The target is a MutT-like protein from Photobacterium, with this sequence: MSPRLSIRAVFYKDDKILLCKHHDDRGFWYITPGGGVEHGETLEDAFHREIKEEVGLQAEMGKVLCIRDLISDRQPTSYLPNHFHQVEIFVEGINPIFTHEPHKMDPAQIGYEWIKLDDLPSLLFFPSSLVDIFQHKNFSNIYLGHKL

Its site is made mostly of loops, with a few strand residues among them. The binder is a helical miniprotein of 92 residues that starts from this sequence: GIVEAFIELLESFFQELGEGKVSAEALNDVMAALVKMPKEEKVKLMRNKEFKDLLSKYLQSENEAVQSAAYDYIGRAEPIFHDIELALEAEQ

Structure prediction before any mutation:
């Protein structure tokens, strides 16, 4: 009955953000590298594992930028089941070095891309509620509460 | 139909995982099937009561591997369905 922990890596460079690019019959959609924290991992362990798997890079983990809950029982949707609770932690990635091709990408992932922050509102970026925060680097409030 | 076949695939995965017959990595096959599902069928799936009840059942499983995989499935599938729901709302 514990919430799911998810770690997400945020890399900024020259007014761009690094995103994993996905394609399905909906078109293209984008998300920061990351995923679920496995039992026995620290957040830093999961950070390194996910960026290696999805993007093929090594980096330092920096500070926590923001945290959101996603709690289905607080806000009805047509698609989330009852009793779903995720805590998603976004951390700064520092000094990325691309060492090899990504290996364990999700089935929809077709690659990764540095995306101009000015273009972020025009993309299908997830979570969509956080577009403005990432576009403007507004991390003055680390804990965001429940955000869909 | 396609929706019913996917629900059976997902249920079979959770049953076999709980029995120790497959590992959690077999969830990737389920995810690949979801990705390939046509948009119209995804809409039917996300609104299907049996599908949502199935997910809630496994989120409450006493088997830790099954519960963890249910959470992982939902977390990985959420962007797919969230985008579809936003698009449907915009048509109104």

One target loop presents Tyr79, Leu80, Pro81 and Phe84 to helices 3, 4 and 5 of the binder. Helix 5 also reaches the target's Arg4, Arg26, Trp29 and Phe126, while helix 2 lies along the target loop from Lys104 to Ala108. Every structure and every effect on binding described here is predicted by computation, not measured. Each mutant is made from the working design, the best sequence up to that point, and compared with it.

The first mutant carries E85V, in helix 5, and ranks about level with the start. The binder's glutamate hydrogen bonds to the side chain and backbone of target Ser78 and rests against target Tyr79. Valine keeps only the contact with the ring, which suggests that these hydrogen bonds add little. The working design keeps Glu85.

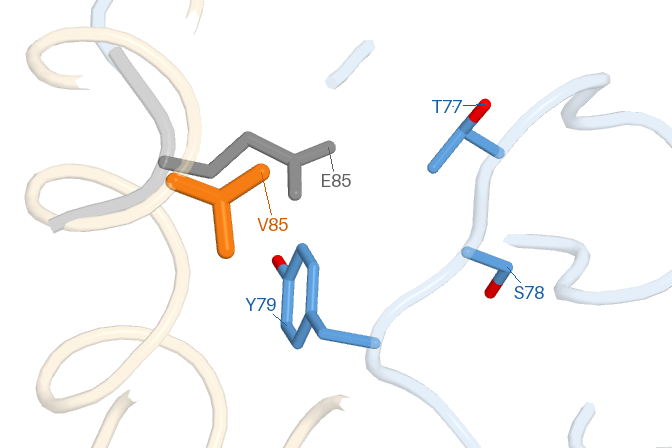
E85V beside target Thr77, Ser78 and Tyr79, with the old side chain in gray, the new one in orange and target residues in blue. Each close-up shows one of several predicted models, with close polar atoms joined by dashes; the text counts only contacts that most of the models share.

The change I74V, also in helix 5, is predicted to be helpful. Isoleucine and valine both sit against target Pro81 and Phe84, so the partners stay the same while the side chain loses one carbon. Elsewhere, binder Tyr71 gains a contact with target Pro3, and binder Ile80 and Asp83 lose their packing against target Arg26. The smaller residue may let the helix settle differently, though the contacts give no clear cause. Val74 enters the working design.

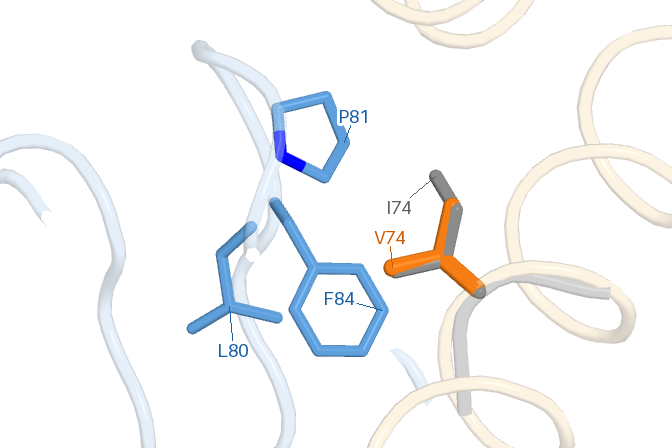
I74V with target Leu80, Pro81 and Phe84.

With P79Q, further along the same helix, the design ranks far worse. The binder's proline lies against target Trp29 and Phe126, and its backbone hydrogen bonds to target Arg26. The glutamine mutant cannot be placed reliably on the target, so its contacts are unknown. A compact, rigid, nonpolar ring probably suits this aromatic surface much better than a flexible amide. Pro79 stays.

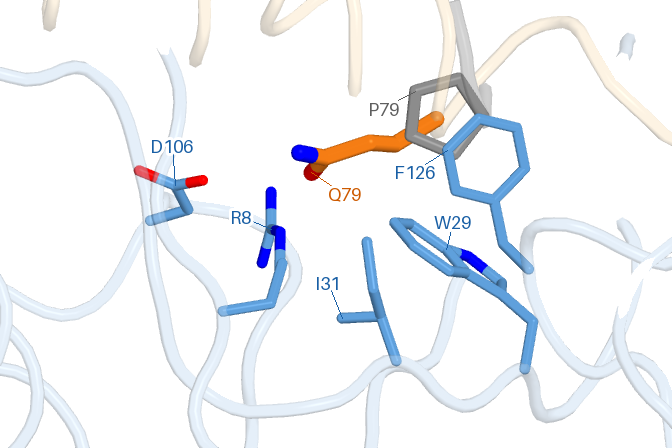
P79Q among target Arg8, Trp29, Ile31, Asp106 and Phe126.

E85L returns to position 85 and is predicted to be harmless, though no improvement. In the working design the glutamate only grazes target Ser78, whereas leucine leans on target Tyr79. Since neither valine nor leucine moves the ranking, a hydrophobic side chain seems to offer no advantage here, and Glu85 is retained.

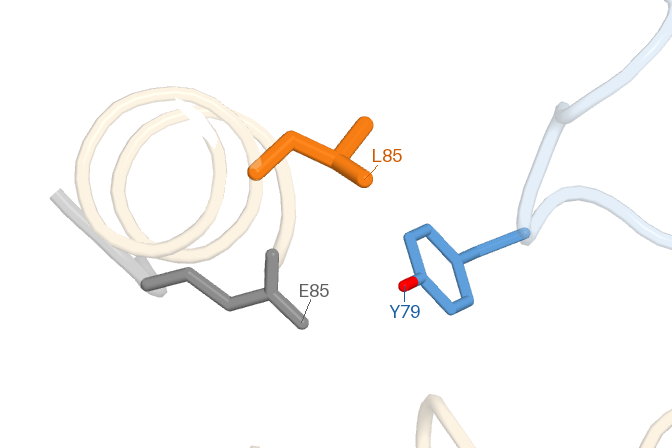
E85L next to target Tyr79, with the old binder superimposed on the new pose.

In helix 2, E25S leaves the ranking essentially unchanged. The glutamate forms a salt bridge with target Lys104, while the short, neutral serine finds no lasting partner. An ion pair can be worth little when water solvates the separated charges well, which may be the case here. The change is not carried forward.

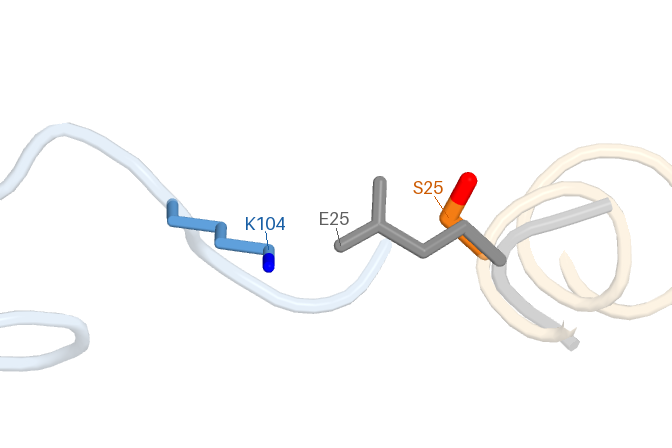
E25S and target Lys104.

The E78A mutant, altered in helix 5, underperforms in silico. Binder Glu78 lies against target Tyr79 and Leu80, but alanine reaches only the tyrosine. Other contacts shift too, including the loss of a backbone hydrogen bond from binder His82 to target Arg26. The carbon atoms of a charged side chain can provide useful packing, and the loss may reflect leaving target Leu80 less covered. The working design keeps Glu78.

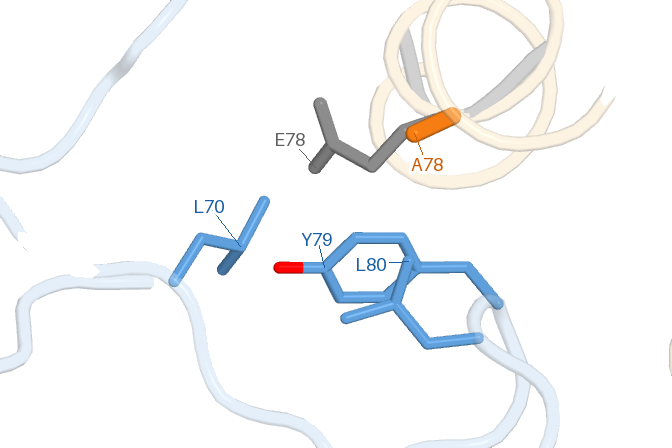
E78A with target Leu70, Tyr79 and Leu80.

One turn further on, H82Q brings neither a predicted gain nor a loss. The binder's histidine hydrogen bonds to target Tyr79 and fits against both that ring and target Phe126. Glutamine does the same, although the backbone hydrogen bond to target Arg26 disappears. Its amide can apparently stand in for the polar imidazole ring. With nothing gained, His82 remains.

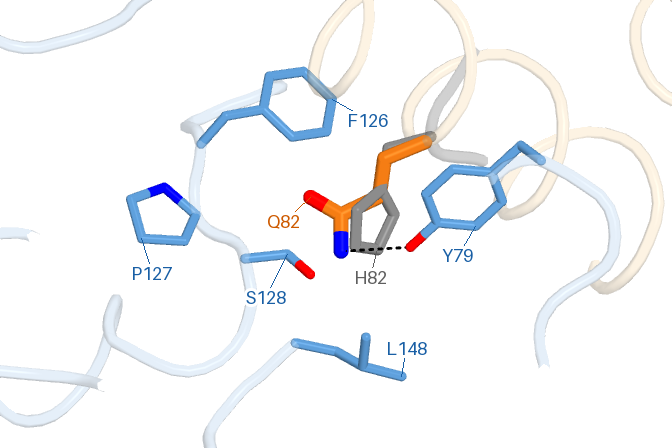
H82Q near target Tyr79, Phe126, Ser128 and Leu148.

L59E, in helix 4, produces a large predicted loss. The leucine nestles against target Pro81, His83 and Phe84, and with glutamate in its place no dependable model of the complex emerges. The likely reason is that a carboxylate must shed water to approach this largely nonpolar patch and receives little in return. Leu59 is kept.

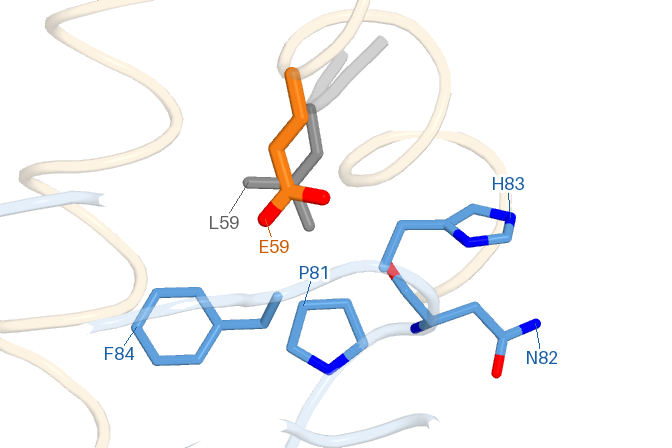
L59E beside target Pro81, Asn82, His83 and Phe84.

The helix 5 mutant R76H performs much like the working design in silico. Arginine makes a salt bridge with target Asp106, which histidine merely touches. Meanwhile binder Asp83 gains a salt bridge with target Arg26. Either the original pair matters little or shifts elsewhere make up for it. Arg76 stays in place.

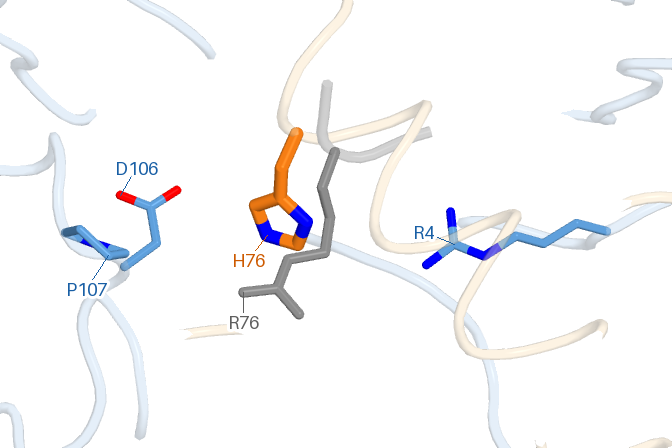
R76H with target Arg4, Asp106 and Pro107.

D83R reverses a charge in helix 5 and outperforms the working design in silico. The aspartate has no persistent contact in that design. Arginine forms a salt bridge with target Asp24, hydrogen bonds to the backbone of target Arg26, and lies along target Arg26, Trp29 and Phe126. There are apparent costs: both the new arginine and binder Lys39 sit near the positive charge of target Arg26, and binder Lys42 loses its salt bridge with target Asp25. These seem to be outweighed by a side chain long enough to cover aromatic surface and still reach polar partners. Arg83 joins Val74 in the working design.

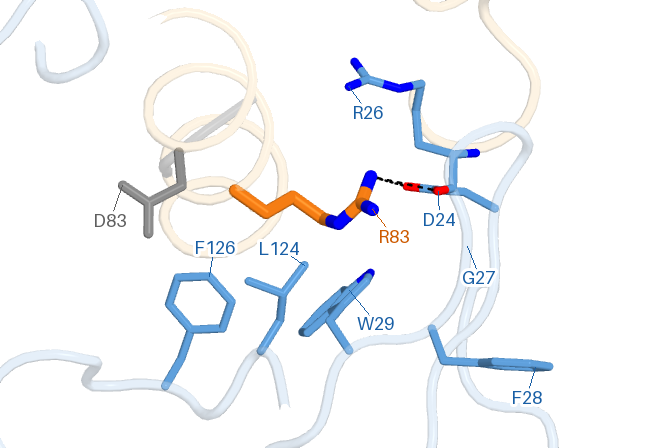
D83R among target Asp24, Arg26, Trp29, Leu124 and Phe126.

At the neighboring position, H82M is predicted to be very harmful. Methionine touches the same target residues as histidine now does, Tyr79, Phe126 and Leu148, but lacks the hydrogen bond to the tyrosine. Binder Tyr71 also loses contact with target Ser2. Because the local packing partners survive, and the tolerated glutamine kept the hydrogen bond, that bond is the likeliest explanation. His82 is retained.

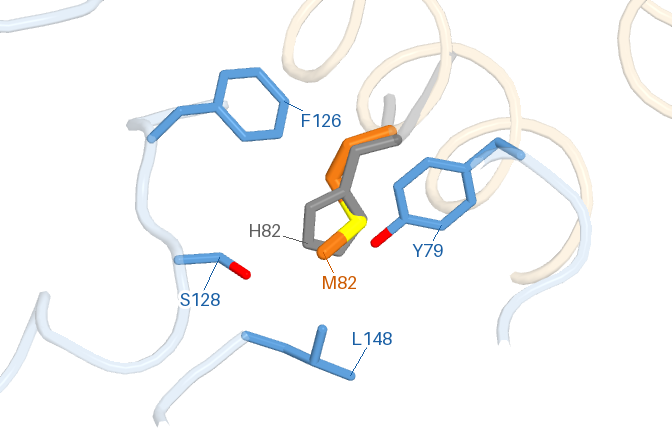
H82M with target Tyr79, Phe126, Ser128 and Leu148.

Q60K, in helix 4, makes no appreciable difference to the ranking. Glutamine and lysine both rest against target His83, and the added charge finds no acidic partner. Either long polar side chain seems adequate for this contact, so the working design is unchanged.

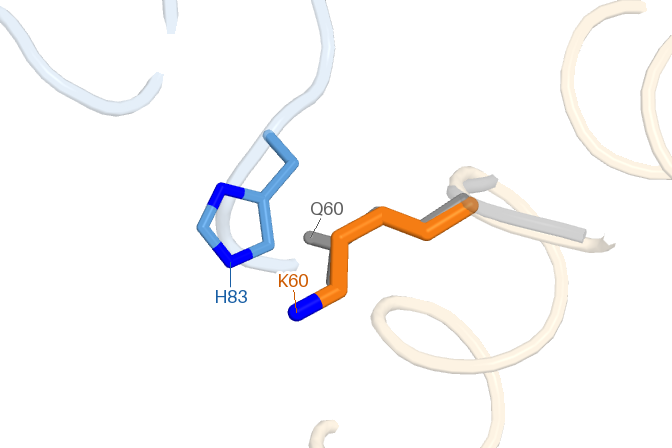
Q60K beside target His83.

Late in helix 5, A87W is predicted to be neutral. Alanine scarcely reaches target Arg26, whereas tryptophan lies against it. Aromatic rings often pair well with arginine, but here the added contact brings no evident benefit, and the change is set aside.

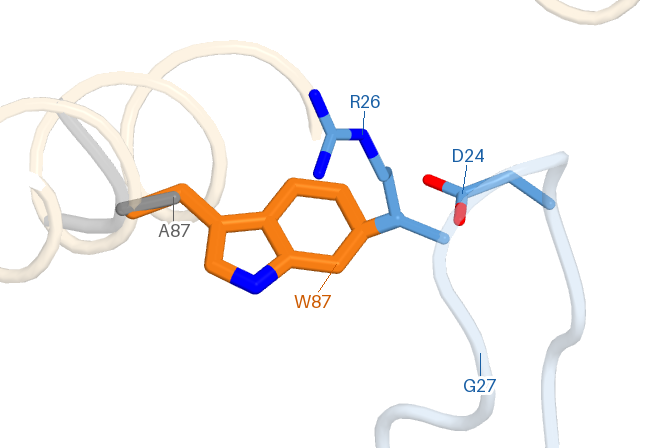
A87W near target Asp24, Arg26 and Gly27.

A87Q, at the same position, ranks alongside the working design. Glutamine only brushes target Arg26 and Leu124, while binder Pro79 picks up a contact with target Ile31. Small, aromatic and polar residues thus fare alike at position 87, as would be expected at the rim of an interface. Ala87 stays.

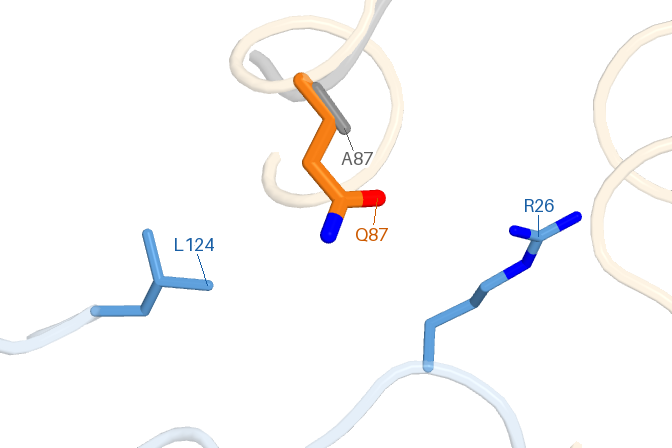
A87Q with target Arg26 and Leu124.

The H82F mutant ranks far below the working design. Phenylalanine still meets target Tyr79 and Phe126, and exchanges target Leu148 for Ser128, but it cannot make histidine's hydrogen bond to the tyrosine. Binder Leu86 also comes away from target Phe126. An aromatic ring without polar atoms appears insufficient here, and the histidine is kept.

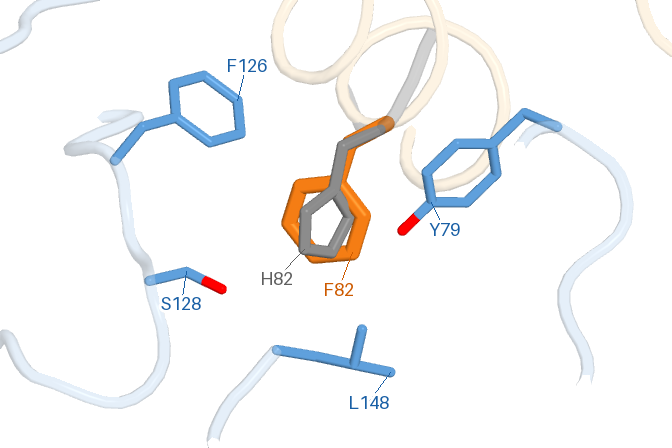
H82F among target Tyr79, Phe126, Ser128 and Leu148.

H82I puts a branched aliphatic residue in that place, with a large predicted loss. Isoleucine retains the packing against target Tyr79 and Phe126 but gives up the hydrogen bond and the contact with target Leu148. Three nonpolar side chains of different shapes now share one outcome, which strengthens the inference that the missing polar interaction is responsible. The working design again keeps His82.

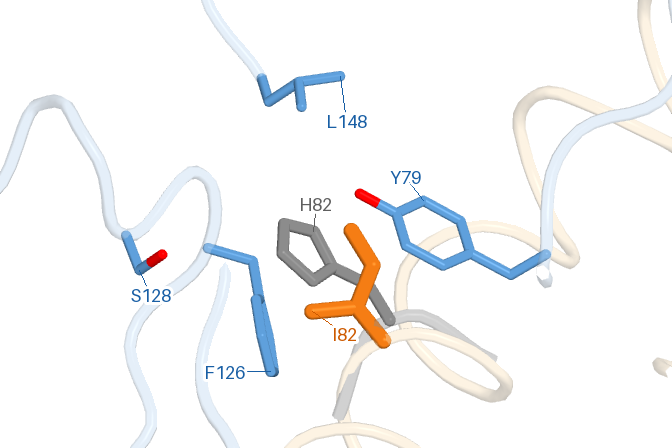
H82I beside target Tyr79, Phe126, Ser128 and Leu148.

G75A adds a methyl group within helix 5 and gives a predicted gain. Glycine makes only glancing contact with target Arg4, Phe84 and Gln86, whereas alanine sits against the first two. Elsewhere, binder Lys52 gains a hydrogen bond to the backbone of target Leu80, and binder Pro79 trades target Trp29 for Ile31. The methyl probably fills a small gap, and alanine's greater preference for helices may also steady the binder. Ala75 is carried forward.

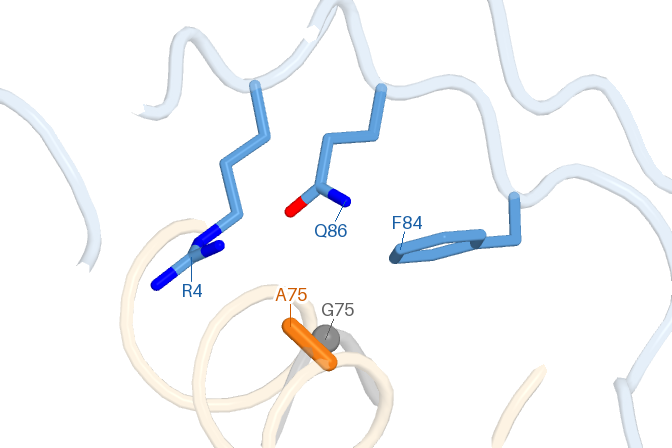
G75A with target Arg4, Phe84 and Gln86.

A turn earlier in the helix, Y71I ranks worse. The binder's tyrosine spreads across target Arg4, Phe84 and His85 and hydrogen bonds to the backbone of target His83. Isoleucine touches only the arginine. It presumably lacks the reach to span this surface, though the mutant cannot separate the value of the ring from that of the hydroxyl. Tyr71 remains.

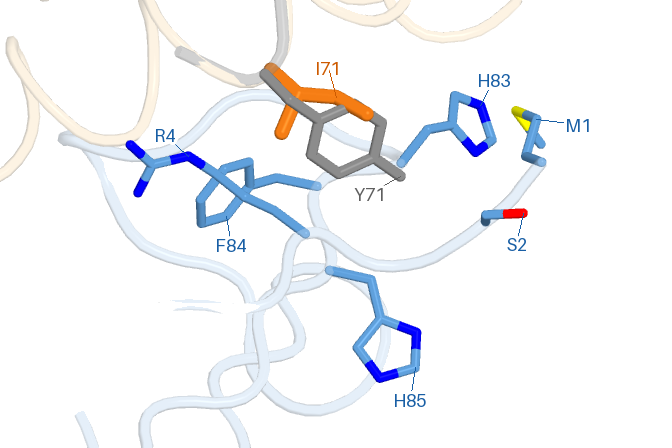
Y71I near target Arg4, His83, Phe84 and His85.

Q67S, earlier still in helix 5, is predicted to be harmless but no help. Glutamine only skims Met1 and Ser2 at the target's amino terminus, and serine makes no consistent contact. There seems to have been little to lose, and Gln67 is kept.

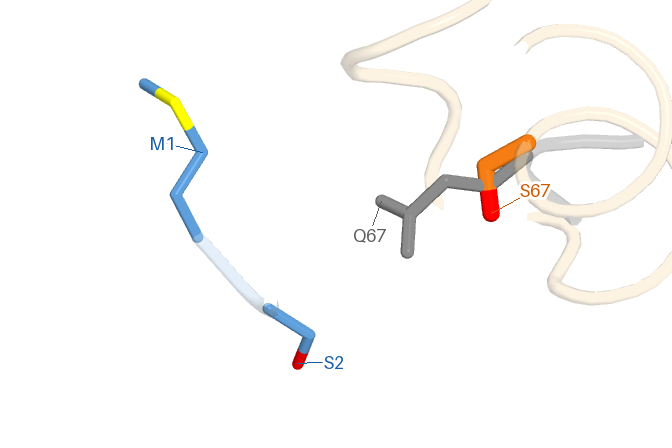
Q67S with target Met1 and Ser2.

The best design of the series carries I74V/G75A/D83R. It ranks far better than the start, and its interface is predicted with confidence. Its sequence is: GIVEAFIELLESFFQELGEGKVSAEALNDVMAALVKMPKEEKVKLMRNKEFKDLLSKYLQSENEAVQSAAYDYVARAEPIFHRIELALEAEQ

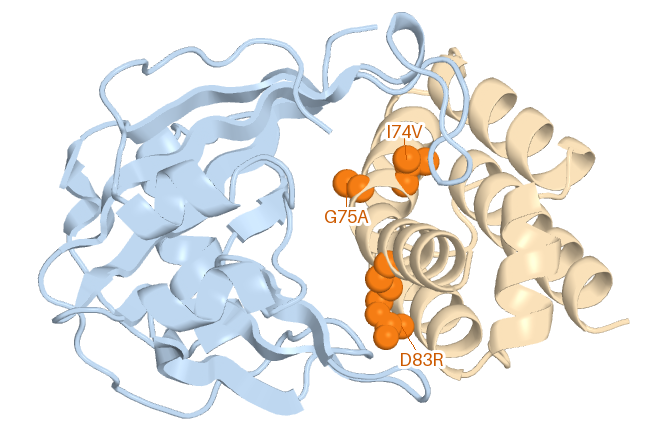
The whole final complex, with the target in pale blue, the binder in pale orange and the side chains of I74V/G75A/D83R as orange spheres.

The predictions favor a binder that covers target Pro81 and Phe84 with closely fitting nonpolar side chains from helices 4 and 5. On the binder this means leucine at 59, valine in preference to isoleucine at 74, and alanine in preference to glycine at 75. Beside them, binder Tyr71 supplies a broad ring and a hydrogen bond to the target backbone, and position 78 does better with glutamate, which reaches target Leu80, than with alanine.

Around target Phe126, the favored binder residues are a compact proline at 79, a side chain at 82 that can both pack and hydrogen bond with target Tyr79, and an arginine at 83 that extends to target Asp24. Histidine serves at 82, as does glutamine, although the latter is tested only before Arg83 is introduced.

The changes to avoid, by these predictions, are above all a negative charge at binder position 59, glutamine at 79 and nonpolar residues at 82, followed by shorter side chains at 71 and 78. Binder positions 25, 60, 67, 76, 85 and 87 tolerate the substitutions tried, even where a salt bridge or hydrogen bond is lost. Predicted binding depends most on a close fit over the target's nonpolar patches, supported by well-placed polar groups alongside them.